# Substitutions in a minibinder against V-type ATP synthase subunit F

The target was V-type ATP synthase subunit F from unclassified Candidatus Altiarchaeales.

Target sequence: MAQLYLIGDELTTTGFELAGVKKAYAATPDNIKQVLNEVKGDADIIAITNTLYEYAEESIKKIQSTGKIVIKIPDRSGGGEDIISKLIRDTVGFEIKSEKKKVVEGG

Starting binder: RRKLTRKEFIEVMKEFAPEYAREFREEVNEDFGDPEGFRIDVDENGRFVYTPEDDEEAPVLAVMLRAAFVAQMLRQLEERYEIIDD

Predicted complex (target, then binder):
Amino acid sequence: MAQLYLIGDELTTTGFELAGVKKAYAATPDNIKQVLNEVKGDADIIAITNTLYEYAEESIKKIQSTGKIVIKIPDRSGGGEDIISKLIRDTVGFEIKSEKKKVVEGG
Amino acid sequence: RRKLTRKEFIEVMKEFAPEYAREFREEVNEDFGDPEGFRIDVDENGRFVYTPEDDEEAPVLAVMLRAAFVAQMLRQLEERYEIIDD
């Protein structure tokens, strides 16, 4: 099975654990590159919060160049916009609103 | 805003997480809900039960939804509480 690692700050990883996530790893801007180096060998998918992503863009590009998947996940510092609405637009928007209303044969 | 240490803020997260999860579930199900397909439920401990949970086709979606939940909860709590370093 693919190994998925979630990386966020301490409060975010605590929230992940409360939501039932098992592999959440706390990182800071100061150590995010080290955390990425420690997990990249075992990880197939790395989910990292937007804020920490900014401190490790070059490391992430190198990881992606080896064929691994790195996704940015929302965090609390995304400005004033509705996080759920943005998620819908960015991740599943074509399925949820206008494109989700597709009528497939009888349905 | 009330000032809390990081440890106190984490206790607030634990106390209110079930209520925030329930509200988040309602928003997600309203915005892209499909009563026969995709939905999120919250168990009695405040943890998400994602349907379809065993659908390997949506593992990224499940991660994104949980991340959105955590981000939204933290934003709302930080509107009421300021974390101070001790």

All structures and binding effects here are model predictions, so experiments might show something different.

## V28N+M73H

I'd call V28N+M73H a heavy loser for predicted binding. In the starting binder, Val28 on helix 1 only grazed target Ile84, and Met73 on helix 2 grazed target Gly15. With both made polar, the complex could not be modelled reliably. Lost hydrophobic packing within the binder may have been responsible, but those light contacts explained little.

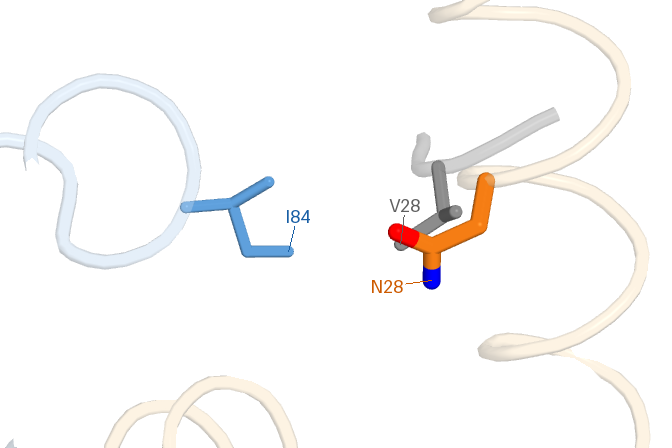
V28N near target Ile84, with the old side chain gray, the new one orange and the target blue. Throughout, dashed lines are the polar contacts of just the one model drawn; only those that persist from model to model count as bonds in the text.

## A71K+Q72E

In the model, A71K+Q72E left the binder about as sticky as the working design, still the starting sequence. On helix 2, Lys71 lay against target Pro74 where alanine had met Asp75, and Glu72 gave up faint contacts with target Ile83 and Ile84. The binder shifted, with gains and losses elsewhere that may have cancelled. Neither substitution was kept.

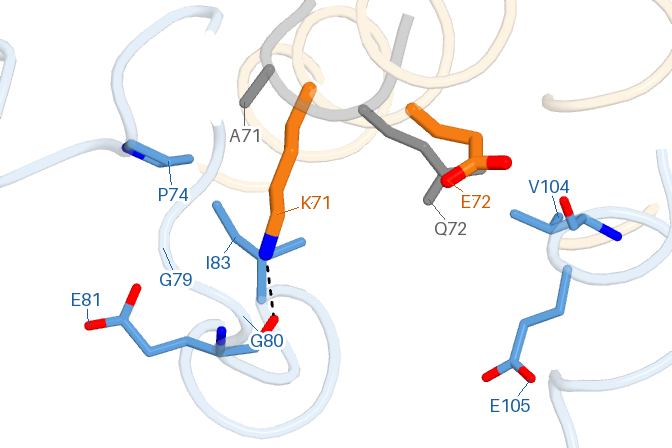
A71K+Q72E, with target residues including Pro74, Glu81 and Ile83.

## K14L+A71R

The predicted interface for K14L+A71R was much worse than that of the working design. Leu14 on helix 1 rested on target Leu18 as lysine had, while Arg71 left target Asp75 and hydrogen-bonded to the backbone of Gly78. The binder moved, pulling its Phe24 off target Ile84 and its Met64 off target Ile73 and Pro74. The hydrogen bond was probably poor compensation for that lost packing.

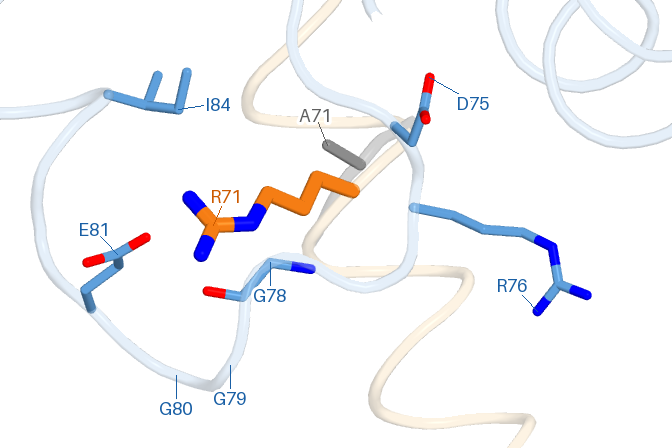
A71R beside the target stretch containing Asp75, Arg76 and Gly78.

## A67V+Q72I

Carrying A67V+Q72I, the binder was severely impaired in predicted binding, and no reliable placement emerged. Ala67 on helix 2 had nestled against target Phe16, Ile73 and Pro74, whereas Gln72 had hardly reached the target. I suspect a branched valine was too bulky for that spot, though the pair could not be separated.

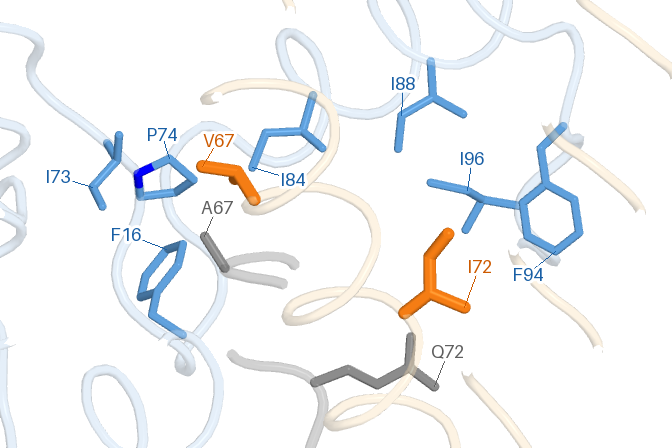
A67V+Q72I, with target residues including Phe16, Ile73, Pro74 and Ile84.

## M13I+R75K

Relative to the working design, M13I+R75K was predicted to disfavor complex formation. Met13 on helix 1 had spanned target Leu11 and Thr14, but the shorter isoleucine reached only Leu11. Lys75 on helix 2 stayed against target Arg76 and added a hydrogen bond to the backbone of Gly79. Binder Met64 also lost target Pro74, and the packing losses may have outweighed new contacts at target Leu18 and Ala19.

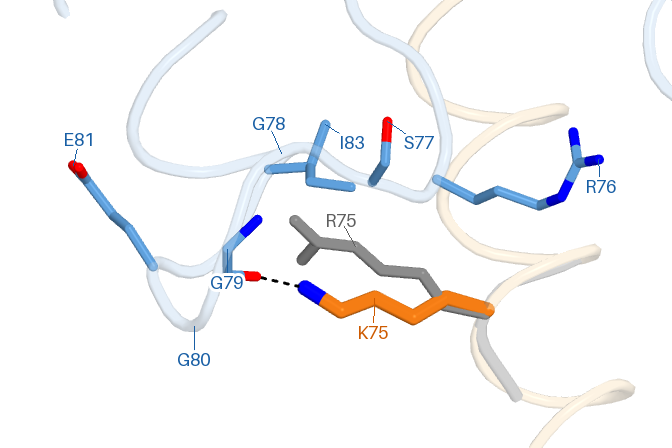
R75K alongside target residues including Arg76, Ser77 and Gly79.

## F32Y+E78D

In the F32Y+E78D candidate, predicted recognition of the target was poorer than in the working design. Tyr32 on helix 1 kept target Ile88 and hydrogen-bonded to Ser85, while Asp78 on helix 2 preserved the salt bridge to target Arg76. Elsewhere, binder Phe48 gained target Ala19 and binder Met64 lost target Pro74. These contacts did not clearly explain the decline.

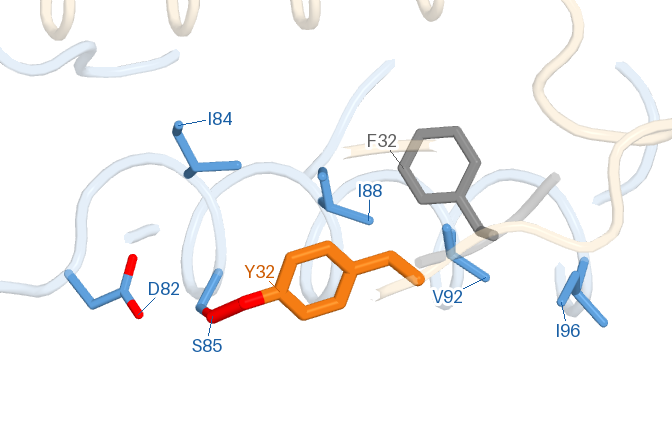
F32Y, with target residues including Ser85 and Ile88.

## F32M+A71L

I'd call F32M+A71L neutral for predicted binding, and it was not carried forward. Binder Met32 only brushed target Ile88, where the aromatic ring had sat firmly. Binder Leu71 traded target Asp75 for Pro74, Arg76 and Ile83, but its helix neighbors Met64 and Ala67 both lost Pro74. The larger side chain seemed to redistribute packing without adding much.

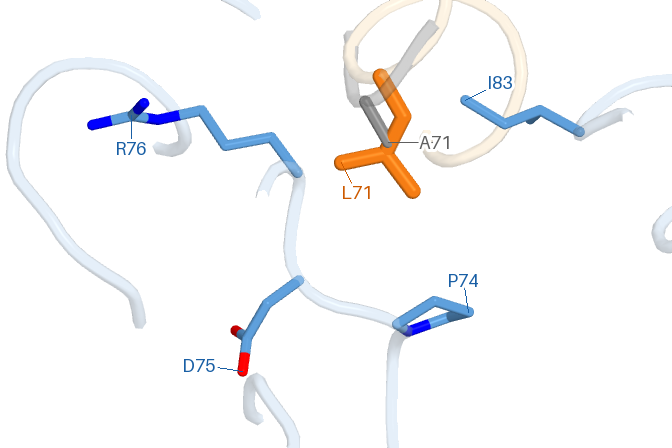
A71L among target Pro74, Asp75, Arg76 and Ile83.

## Y50F+L65I

In the model, Y50F+L65I rendered the binder stickier toward the target, and this became the working design. Position 50 on strand 3 had no lasting target contact with or without its hydroxyl, and Ile65 on helix 2 lost leucine's light touch on target Leu87. Binder Phe48 gained target Ala19, while binder Met64 lost target Ile73. Direct contacts did not explain the gain; altered packing inside the binder is one possibility.

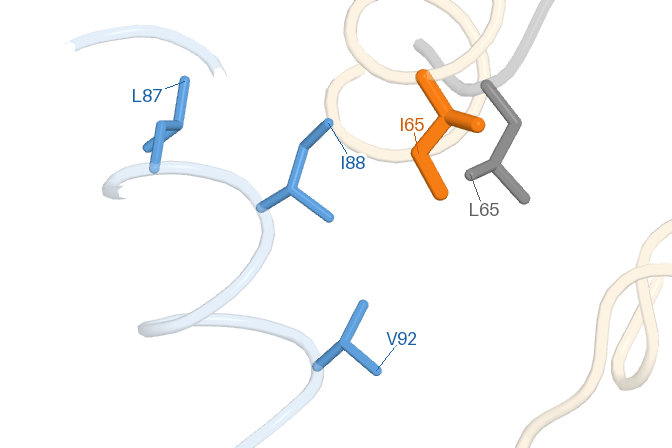
L65I with target Leu87, Ile88 and Val92.

## I10Y+A68V

The predicted interface for I10Y+A68V was about as good as that of the working design, which stayed in place. Tyr10 on helix 1 hydrogen-bonded to target Glu10 and kept Leu11, but lost Thr14, and binder Arg6 lost its salt bridge to that same glutamate. Val68 on helix 2 newly reached target Ile84. One polar interaction may simply have replaced another.

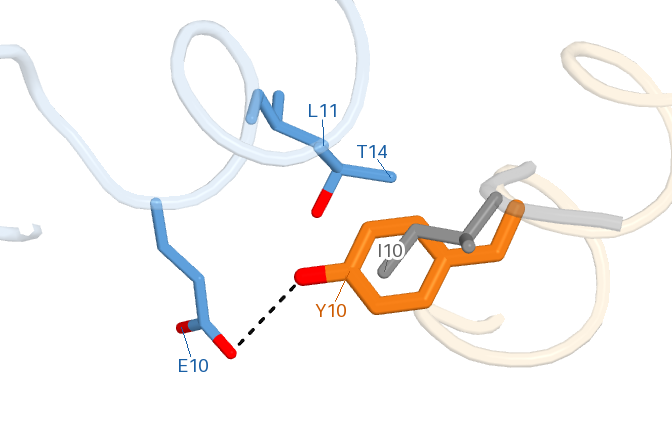
I10Y with target Glu10, Leu11 and Thr14.

## F69I+A71V

Carrying F69I+A71V on helix 2, the binder was expected to bind far less well than the working design. Ile69 lost the ring's contact with target Ala19, although Val71 kept target Asp75 and added Ile83. As the binder repositioned, its Ala17 left target Leu18 and its Arg47 left target Ala19 and Gly20. Loosening around that patch probably cost more than the packing gained elsewhere.

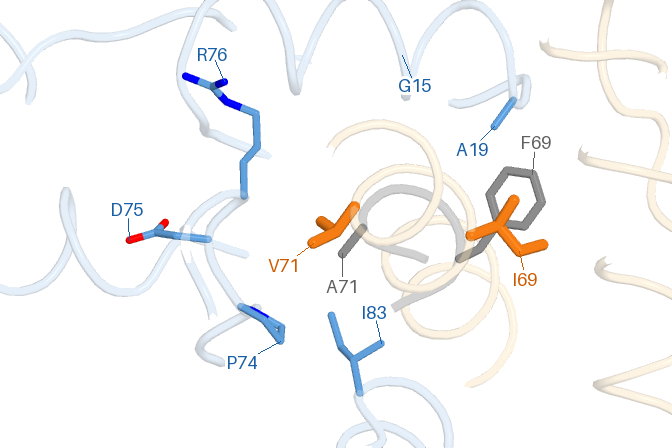
F69I+A71V, with target residues including Ala19, Asp75 and Ile83.

## F32I+E36P

Relative to the working design, F32I+E36P seemed to leave modelled complex formation unaffected, and it was set aside. Binder Ile32 still leaned on target Ile88, suggesting that this contact did not require an aromatic ring. Pro36, in a binder loop, just skimmed target Val92, where glutamate had made no lasting contact.

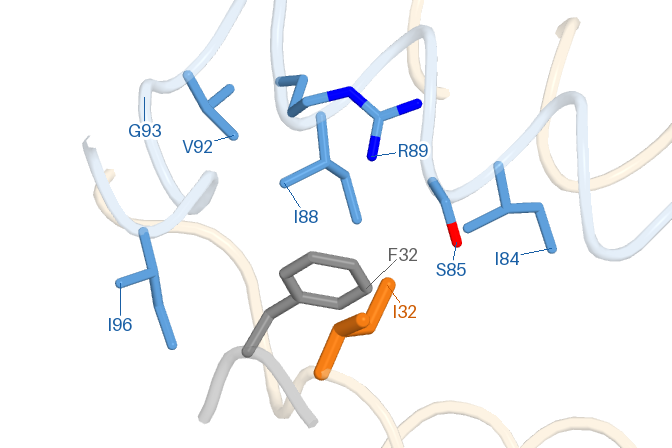
F32I, with target residues including Ile88, Arg89 and Val92.

## F32V+P59E

In the F32V+P59E candidate, computed recognition roughly equalled that of the working design, so neither substitution stayed. Even the small Val32 maintained the binder's contact with target Ile88. On helix 2, Glu59 settled against target Ile45, where proline had grazed Leu4 and Ile45. A charged side chain may have had little to gain on such a hydrophobic surface.

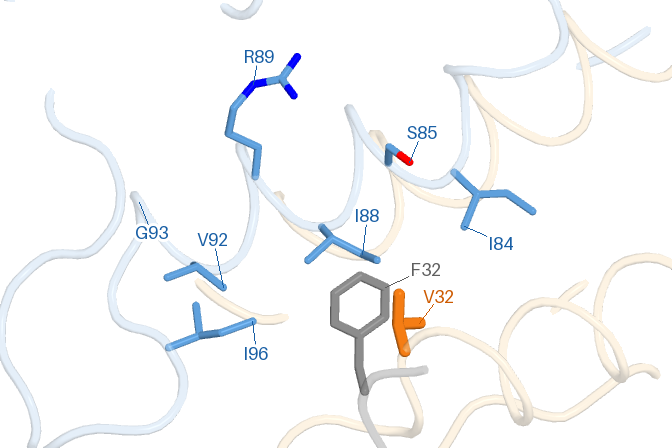
F32V, with target residues including Ile84, Ser85 and Ile88.

## P59I+V60I

I'd call P59I+V60I a winner for predicted binding, and both substitutions joined the working design. On helix 2, Ile59 replaced proline's glancing contacts with packing against target Ala2, Leu4 and Ile45. Ile60, one carbon larger than valine, kept target Ile71 and added Ile45 and Ile69. Binder Glu56 also reached those last two residues. Larger aliphatic side chains plausibly covered the target's hydrophobic strands better, though neither substitution could take sole credit.

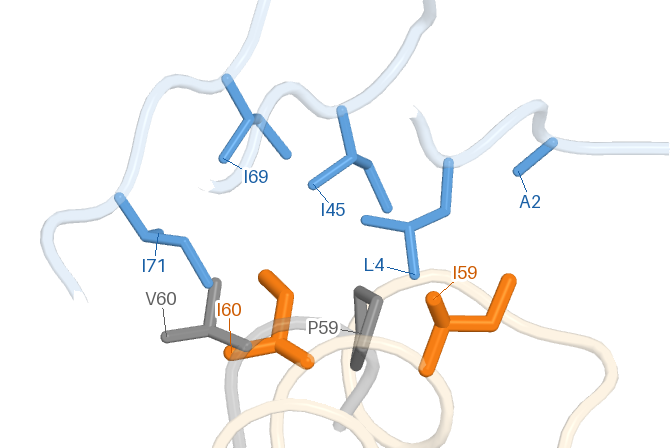
P59I+V60I with target Ala2, Leu4, Ile45, Ile69 and Ile71.

## E36K+L61R

As modelled, E36K+L61R made the binder stickier than the working design, and the pair was kept. Neither original residue had held a steady target contact. Arg61 on helix 2 now lay against target Thr91 and Glu95, while loop residue Lys36 brushed Glu95, and binder Ile65 gained Thr91. More positive charge near the target's glutamate may have helped, although no salt bridge appeared there.

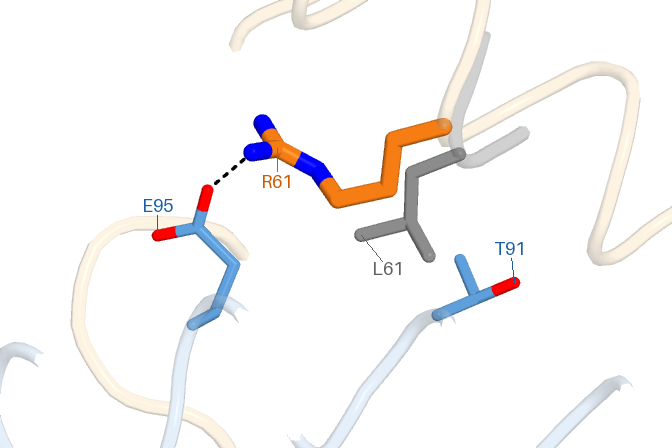
L61R with target Thr91 and Glu95.

## P52H+E53S

The predicted interface for P52H+E53S was worse than that of the working design. Neither binder loop position steadily touched the target before or after. Still, the binder shifted: despite some new contacts, its Phe32, Glu56 and Ile59 lost target Ile88, Ile45 and Ala2, respectively. The effect looked indirect, perhaps through reshaping of the loop leading into helix 2.

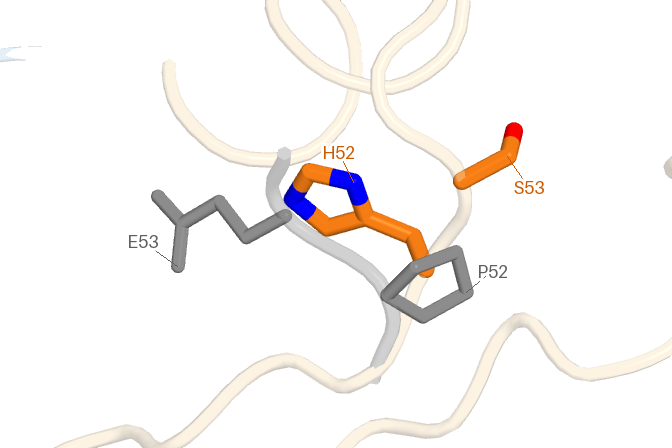
P52H+E53S, with the old binder laid onto the new pose and no target residue near enough to draw.

## P35L+E56A

Carrying P35L+E56A, the binder was essentially unchanged in predicted binding, and the working design stood. Binder loop position 35 made no lasting target contact either way. On helix 2, Ala56 barely reached target Ile45 and Ile69, against which glutamate had rested. That packing apparently contributed little.

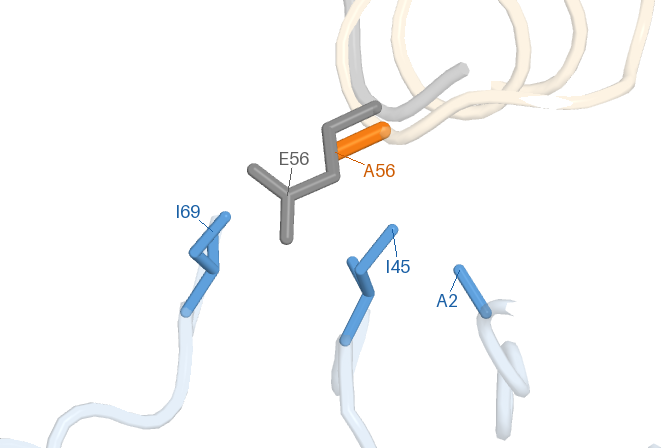
E56A with target Ala2, Ile45 and Ile69.

## R66A+A68L

Relative to the working design, R66A+A68L was predicted to strongly disfavor complex formation. Arg66 on helix 2 had covered target Phe16, Ala19 and Gly20 and hydrogen-bonded to the Ala19 backbone. Alanine retained only Phe16. Binder Leu68 kept target Ile88 but exchanged Leu87 for Ile84. Losing arginine's reach and hydrogen bond was a likely cause, though the bulkier leucine may have contributed.

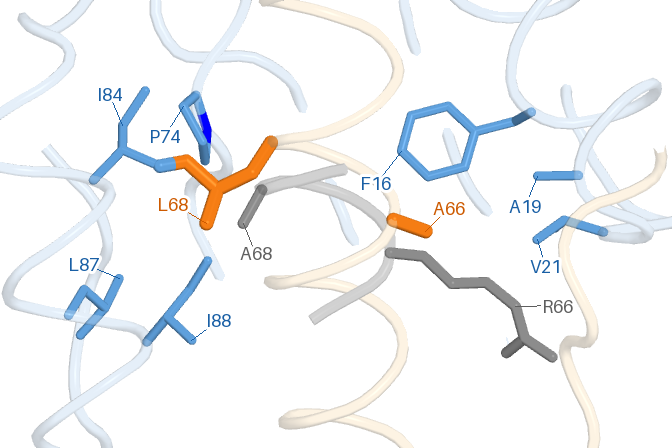
R66A+A68L, with target residues including Phe16, Ala19, Ile84 and Ile88.

## I65N+R66S

In the I65N+R66S candidate, predicted recognition was far poorer than in the working design. Binder Ser66, like alanine, kept only target Phe16 and seemed too short to bond to the Ala19 backbone. Polar Asn65 left target Thr91 and merely grazed Ile84 and Ile88. The binder also moved, taking its Ile59 off target Ala2 and its Ile60 off target Ile45.

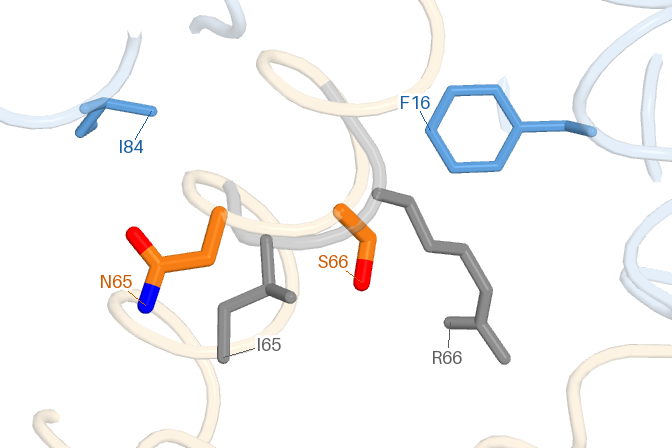
I65N+R66S with target Phe16 and Ile84, the old binder laid onto the new pose.

## M13W+A68F

I'd call M13W+A68F a loser for predicted binding. Trp13 on helix 1 met target Gly15 and Leu18 in place of Leu11 and Thr14, and Phe68 on helix 2 met target Ile84 and Ile88 but lost Leu87. The binder shifted, and its Ile10 slid from target Glu10 and Leu11 to Thr14 and Leu18. The large rings may have pushed the helices out of register with the target.

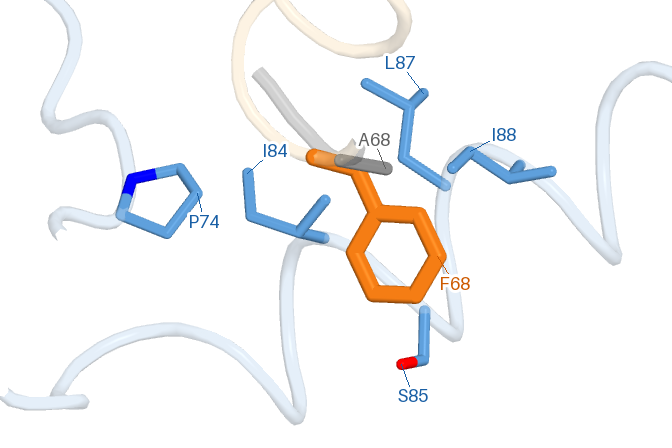
A68F, with target residues including Ile84, Leu87 and Ile88.

## The final design: E36K+Y50F+P59I+V60I+L61R+L65I

The best design combined Y50F+L65I, P59I+V60I and E36K+L61R. Its predicted binding was far better than the starting binder's, and its interface was modelled with confidence.

Final sequence: RRKLTRKEFIEVMKEFAPEYAREFREEVNEDFGDPKGFRIDVDENGRFVFTPEDDEEAIIRAVMIRAAFVAQMLRQLEERYEIIDD

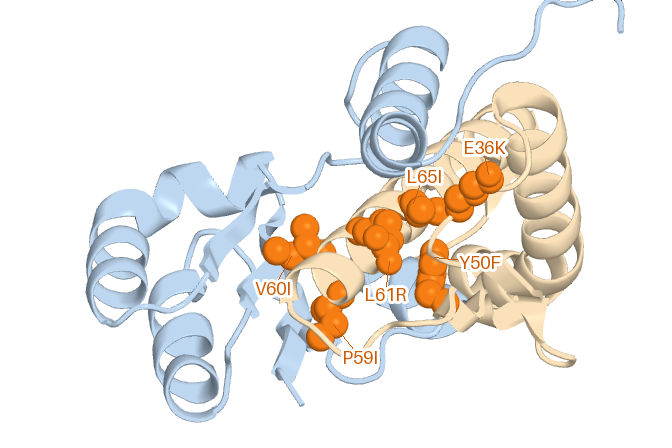
The whole final complex, with the target pale blue, the binder pale orange and side chains that differ from the start as orange spheres.

## What this target wants from a binder

The predictions favored a largely hydrophobic interface carried by binder helix 2. Isoleucines at 59 and 60 suited the target strands around Leu4, Ile45, Ile69 and Ile71, while binder Val63, Ala67 and Val70 gathered around target Phe16. On helix 1, they favored flexible Met13 against target Leu11 and Thr14, and accepted several nonpolar side chains at 32, facing target Ile88.

Among polar residues, they favored a long hydrogen-bond donor, Arg66, reaching the backbone of target Ala19, and positive side chains at binder 36 and 61 near target Glu95. Binder Arg6 and Glu78 supplied salt bridges to target Glu10 and Arg76.

The predictions argued against shortening binder Arg66, enlarging Ala67, replacing Met13 or Phe69, putting leucine or phenylalanine at 68, making 28 and 73 polar, or disturbing the loop at 52 and 53. No candidate with a larger residue at binder 71 came out ahead. Because substitutions came in pairs, each warning is an inference, but overall the predictions favored extending the interface at its edges while preserving the grip around target Phe16 and Ala19.